# Editing a minibinder against the cell wall hydrolase SleB

The binder covers a surface of helices and loops on Thermoanaerobacterium SleB, where leucines and phenylalanines lie among acidic side chains and asparagines.

Target sequence: MKKKLIDIKKHSFIIKADYDDVLLLAKLIQAEGEGEPMIGKVAVGAVVVNRVQNPNFPNTISEVIFEPGQFESVTNNRIFNIENIDEECMISALKALEGEDPTDGSLYFYNRHTATNDWIKSKKVNATIGKHNFIA

Starting minibinder: MTREERIKESMETLINNYRYVKKQRKKNPEKSEEYSRKLEFQERLFEKMIKRNPGAREIFEEVVSE

Co-folded model of the target and the binder:
């Protein structure tokens, strides 16, 4: 991984996040949101941020991202195959951390074309952005 | 499930990811430096989680030394 410094002090995050948290979130956005428009990448990040703020979930970015069964790219190790984080994914992570949320507070998302989980597919959809449905 | 139990489960997931990357490094010696950087990133994530669950440090160190 190339050494790349972002001055996180220039950003006003709504949750506690250090540089490694930003990198981890950006990697997740890239793995889950590949091919998605910027708004859809921000939406993926927003789900993580919303969970950190919710008392029913772990309250750090790493603990949310690594919770078992929550993100396919974590389960199949795709998140750690990323060498170079796309600038758009870094920007999307920062935007989500600053409080941008196009999902209206959603706590889950799924790929509407590939998902097989009946429980999640039965839920009312808050937003559809690209390939993803976002739900509470 | 308690928050401590959730943290432990999240650490186990990261341990599985760490073992995967170690295997990839072994299989691809020409890319050893690239994989070592990924392992270092994962080790930093471990250290933060261990601060919230100190009893897991011994397990972490065993995985690193494998």

The 66-residue binder touches this surface with helices 1 and 2. All structures and binding outcomes here come from computation, not measurement. Each trial edits the best design so far, called the template.

## 1. Glu9 to Ala, Arg44 to Lys, Leu45 to Pro

Do these edits leave binding intact? No, they impair predicted binding. In helix 2, Lys44 lacks arginine's salt bridge to target Asp20, and Pro45 keeps target Phe66 but loses Leu24. Ala9 still touches target Pro68. Proline disrupts helices, making it a plausible but unproven cause.

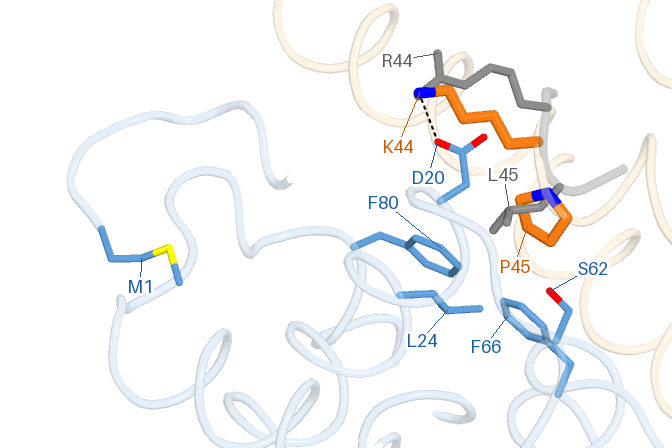
Leu45 to Pro and Arg44 to Lys, with old side chains gray, new ones orange, and target residues including Asp20, Leu24 and Phe66 blue. Each close-up shows one of several predicted models, with close polar atoms joined by dashes; only those that persist from model to model count as bonds in the text.

## 2. Asn17 to Asp, Arg37 to Ile, Lys48 to Tyr

Does this variant match, exceed or fall short of the template? Its predicted binding falls far short. Asp17 loses asparagine's hydrogen bonds to target Val74 and Asn77. Tyr48 trades salt bridges with target Asp18 and Asp21 for packing against Leu24, Ser62 and Phe66, and the binder shifts. Position 37 has no lasting contact either way.

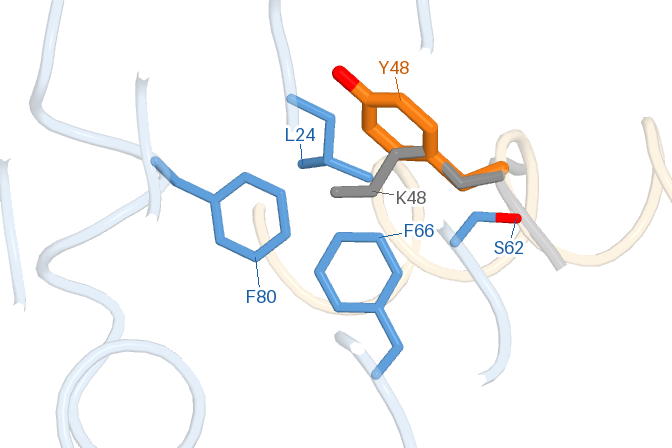
Lys48 to Tyr near target Leu24, Ser62 and Phe66, with the old binder overlaid on the new pose.

## 3. Leu45 to Met

Does the binder become less sticky? Yes, less sticky in the model. Methionine keeps target Leu24 and Phe66 and reaches Asp20, but binder Lys38 loses its hydrogen bond to the backbone of target Phe80. Branched leucine may fit this hydrophobic patch better.

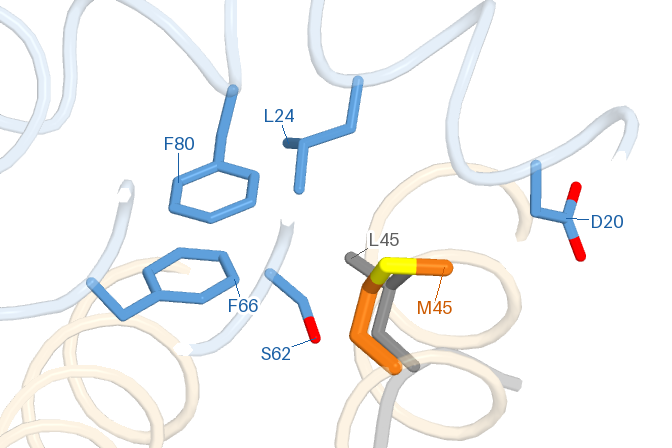
Leu45 to Met near target Asp20, Leu24 and Phe66.

## 4. Arg3 to Gln

Would this edit help or hurt? It is predicted to help, and enters the template. At the start of helix 1, arginine rests against target Asn59, whereas glutamine hydrogen-bonds to the backbone of Phe57, perhaps seating the helix better. Farther along, binder Tyr20 and Val21 gain contacts with target Asn81 and Phe80, respectively.

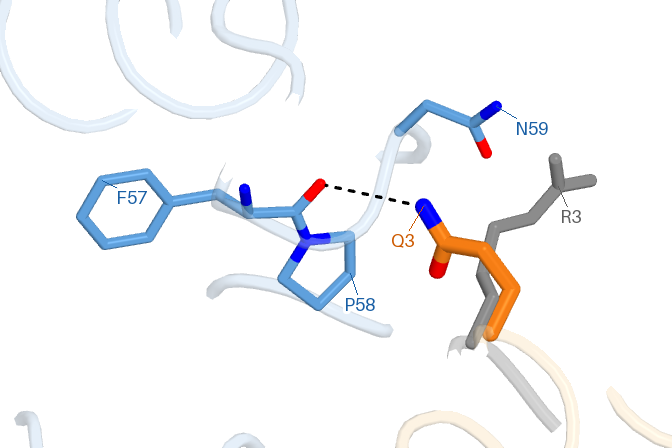
Arg3 to Gln near target Phe57, Pro58 and Asn59.

## 5. Gln42 to Phe

Is this a favorable edit? No, the prediction is unfavorable. The ring on helix 2 keeps target Phe80 and adds Phe66, but binder Asn17 loses its hydrogen bonds and Leu14 loses target Phe80. The added bulk may crowd helix 1.

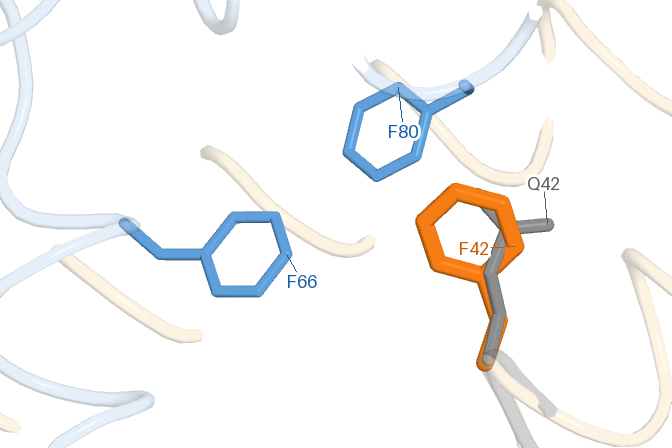
Gln42 to Phe near target Phe66 and Phe80.

## 6. Arg6 to Lys, Tyr20 to Glu, Met49 to Phe

Does binding survive these edits intact? No, it is computed to weaken. Lys6 lacks arginine's salt bridge to target Glu67, and Glu20 loses tyrosine's hold on target Asn81. Phe49 touches the same residues as methionine. A new negative charge facing an acidic target may contribute.

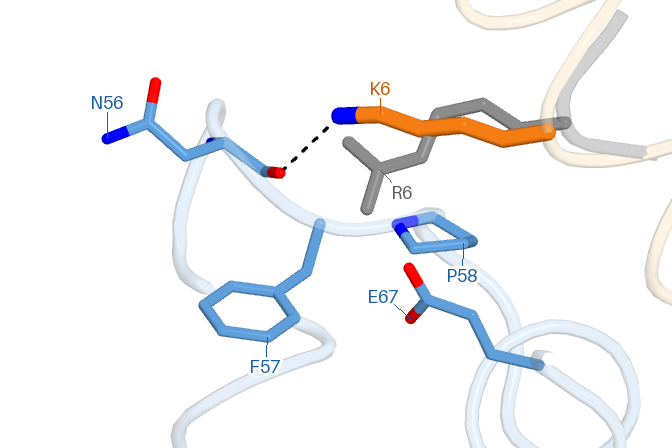
Arg6 to Lys near target Asn56, Pro58 and Glu67.

## 7. Ile7 to Leu, Tyr20 to Glu, Glu34 to Lys

Does this variant equal, beat or trail the template? It trails far behind in predicted binding. Leu7 keeps target Glu63, and Lys34 replaces a like-charge pairing with a salt bridge to target Glu83. Glu20, however, again loses target Asn81, so suspicion falls on this repeated edit.

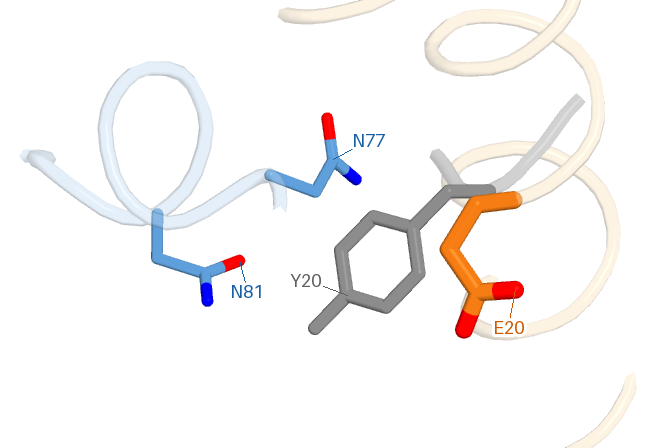
Tyr20 to Glu near target Asn77 and Asn81.

## 8. Leu14 to Trp, Asn16 to Tyr, Tyr20 to Thr

Do these helix 1 edits make the binder less sticky? Yes, far less, by prediction. Trp14 keeps target Phe66 but loses Phe80, Thr20 keeps target Asn77 but loses Asn81, and Tyr16 only grazes target Thr75. Thinner packing around target Phe80 may explain the drop.

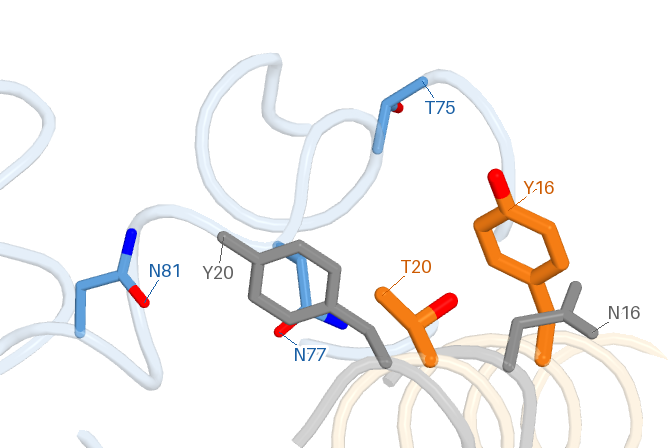
Tyr20 to Thr and Asn16 to Tyr near target Thr75, Asn77 and Asn81.

## 9. Arg6 to Lys, Val21 to Thr, Gln42 to Met

Would these edits help or hurt? They help in the model, and all three join the template. Lys6 gives up target Glu67 but adds a hydrogen bond to the backbone of Pro55. Thr21 loses valine's contact with target Phe80, while Met42 meets that ring as glutamine does. Flexible, nonpolar methionine may suit it better, though no edit can be credited alone.

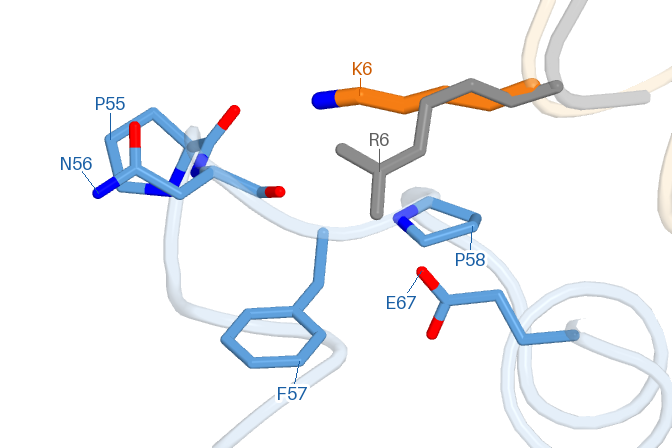
Arg6 to Lys near target Pro55, Asn56 and Glu67.

## 10. Ile7 to Leu, Lys8 to Asp, Lys38 to Gln

Is this combination favorable? It is predicted to be about neutral, so the template stays. Leu7 still meets target Glu63, and position 8 has no stable contact before or after. Gln38 exchanges a hydrogen bond to target Phe80 for one to Glu83, possibly an even trade.

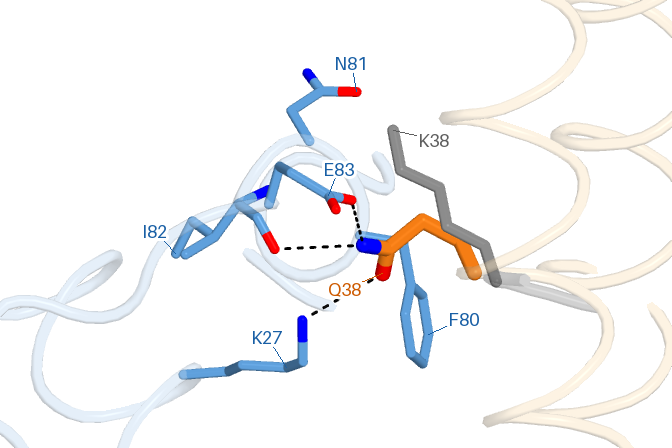
Lys38 to Gln near target Phe80 and Glu83.

## 11. Asn17 to Leu, Tyr20 to Phe, Arg52 to Phe

Do these edits leave binding intact? No, modelled binding suffers greatly. Leu17 fits against target Phe66, Asn77 and Phe80 but cannot make asparagine's hydrogen bonds. Phe52 merely brushes target Glu63, where arginine forms a salt bridge, while Phe20 keeps target Asn77. Nonpolar contact seems a poor substitute for these polar links.

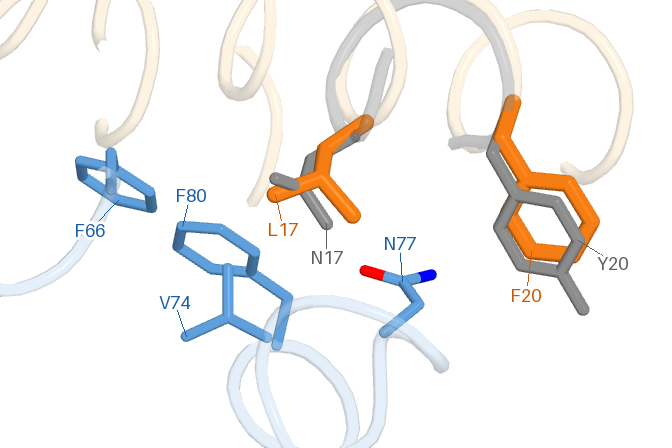
Asn17 to Leu and Tyr20 to Phe near target Val74, Asn77 and Phe80.

## 12. Tyr20 to Trp, Phe41 to Tyr, Gly55 to Asp

Does this variant retain, exceed or fall short of the template's binding? It roughly retains it, by prediction, and is not kept. Tyr41 preserves phenylalanine's packing and adds hydrogen bonds to the target backbone at Asp20 and Leu24. Trp20 still meets target Asn77, and position 55 in helix 3 remains without a steady partner. The contacts do not explain why the extra bonds bring no gain.

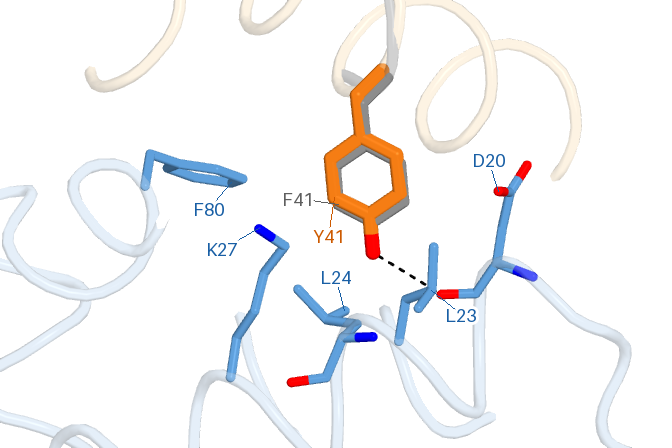
Phe41 to Tyr near target Asp20, Leu23, Leu24, Lys27 and Phe80.

## 13. Lys38 to Gln, Met49 to Phe, Ala56 to Phe

Does the binder become less sticky? No, it is predicted to be stickier, and becomes the template. Phe49 adds target Phe66 to methionine's contacts with Ser62 and Glu63. Gln38 keeps the hydrogen bond to target Phe80, which binder Leu45 now also touches. Phe56 makes no persistent target contact. Fuller hydrophobic packing may be responsible, but Phe49 also appears in the unsuccessful trial 6, so credit stays shared.

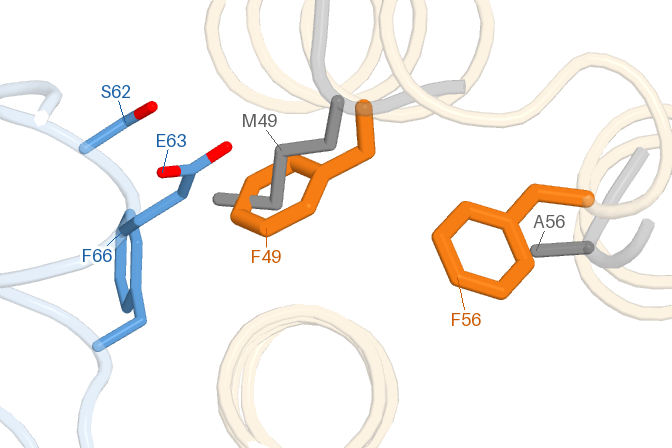
Met49 to Phe and Ala56 to Phe, with target Ser62, Glu63 and Phe66.

## 14. Leu45 to Trp

Would this edit help or hurt? It hurts predicted binding badly. Tryptophan adds target Asp20, Asp21 and Ser62 but loses Phe80. Binder Phe41 loses target Asp20 and Leu23, and binder Gln38 loses its hydrogen bond. The large ring probably pries its helix 2 neighbors away.

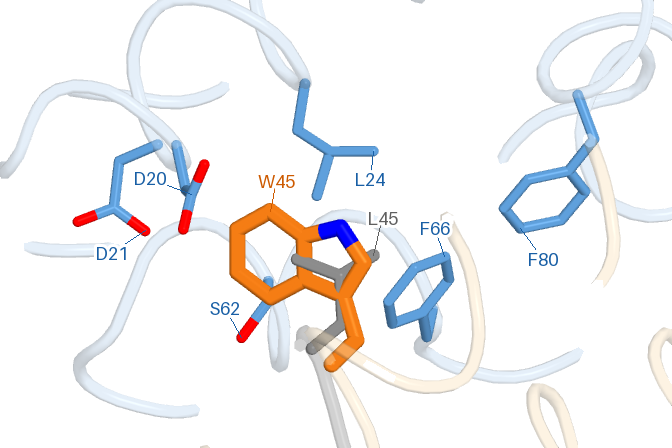
Leu45 to Trp near target Asp20, Leu24, Phe66 and Phe80.

## 15. Lys6 to His, Phe49 to Trp, Arg52 to Glu

Are these edits favorable? No, they are computed to be unfavorable. His6 and Trp49 gain hydrogen bonds to target Glu67 and Ser62, respectively. Glu52, however, loses arginine's links to target Asn59 and Glu63, and this charge reversal may outweigh the gains.

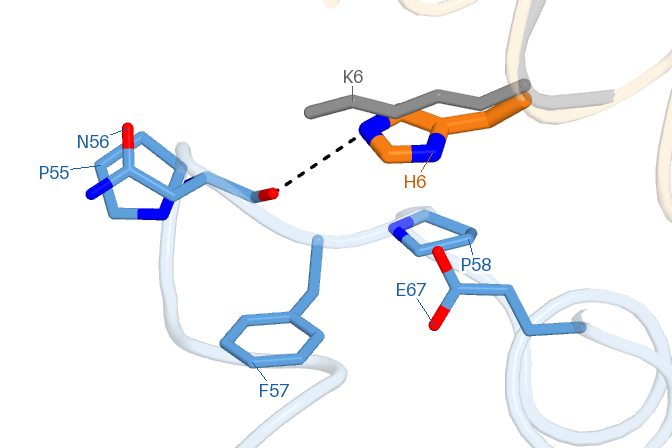
Lys6 to His near target Asn56, Phe57, Pro58 and Glu67.

## 16. Ser10 to Ala

Does this edit leave binding intact? Yes, predicted binding is essentially untouched, and the template keeps serine. Alanine loses the hydrogen bonds from helix 1 to the target backbone at Glu63 and Glu67 but still nestles against Glu63 and Phe66. The hydroxyl appears dispensable.

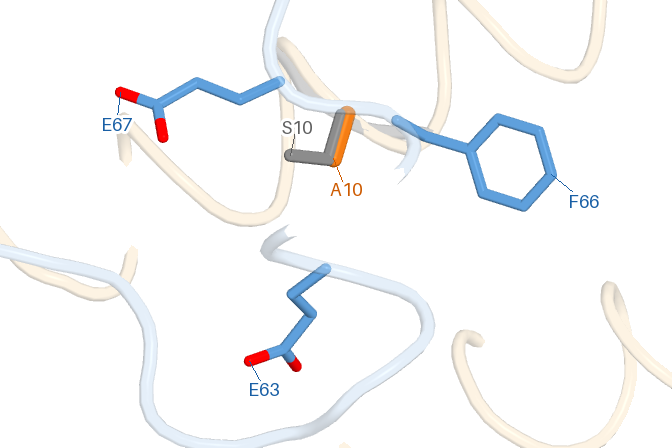
Ser10 to Ala near target Glu63, Phe66 and Glu67.

## 17. Glu34 to Lys

Does this variant match, exceed or fall short of the template? It about matches it in predicted binding, and is not adopted. Lysine on helix 2 removes the like charge beside target Glu83 but forms no salt bridge here, suggesting that the repulsion costs little.

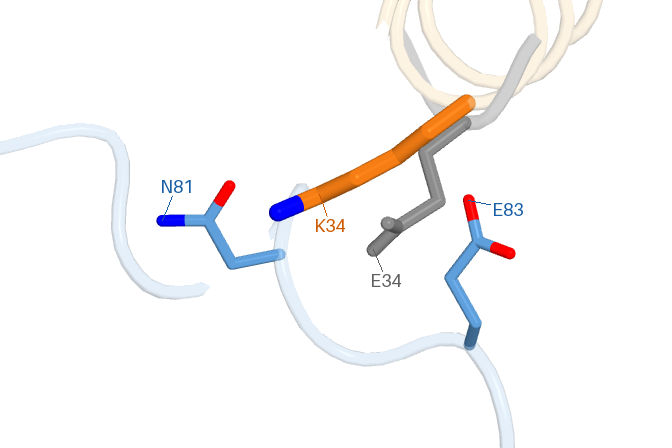
Glu34 to Lys near target Asn81 and Glu83.

## What this target wants

The best design comes from trial 13 and is predicted to bind far better than the start. It carries Arg3 to Gln, Arg6 to Lys, Val21 to Thr, Lys38 to Gln, Gln42 to Met, Met49 to Phe and Ala56 to Phe.

Final sequence: MTQEEKIKESMETLINNYRYTKKQRKKNPEKSEEYSRQLEFMERLFEKFIKRNPGFREIFEEVVSE

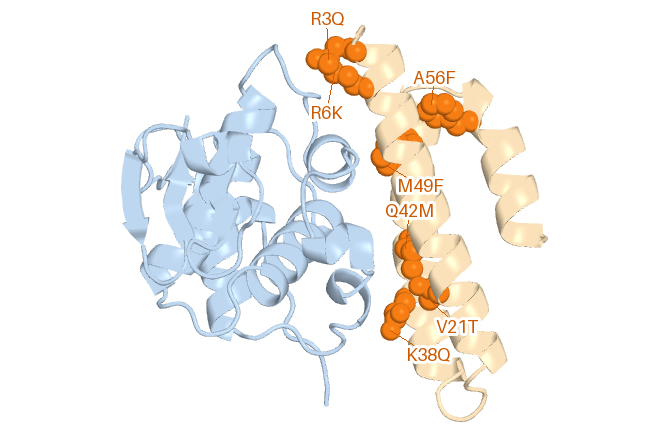
The final complex, with the target pale blue, the binder pale orange and side chains that differ from the start as orange spheres.

The predictions favor a closely fitted hydrophobic center, with binder Leu14, Phe41, Met42, Leu45 and Phe49 covering target Leu24, Phe66 and Phe80. Around it they favor polar partners: binder Gln3 and Lys6 for the target's loop backbone, Asn17 for target Val74 and Asn77, and positive Arg44, Lys48 and Arg52 for target Asp18, Asp20, Asp21 and Glu63. An aromatic side chain seems to suit binder position 20. Support is most direct for Gln3 and Leu45, where single edits isolate the effect.

The predictions argue against proline, methionine or tryptophan at binder position 45 and phenylalanine at 42. With less certainty, they also discourage acids at 17, 20 or 52, and trading the polar links at 17, 48 and 52 for hydrophobic bulk.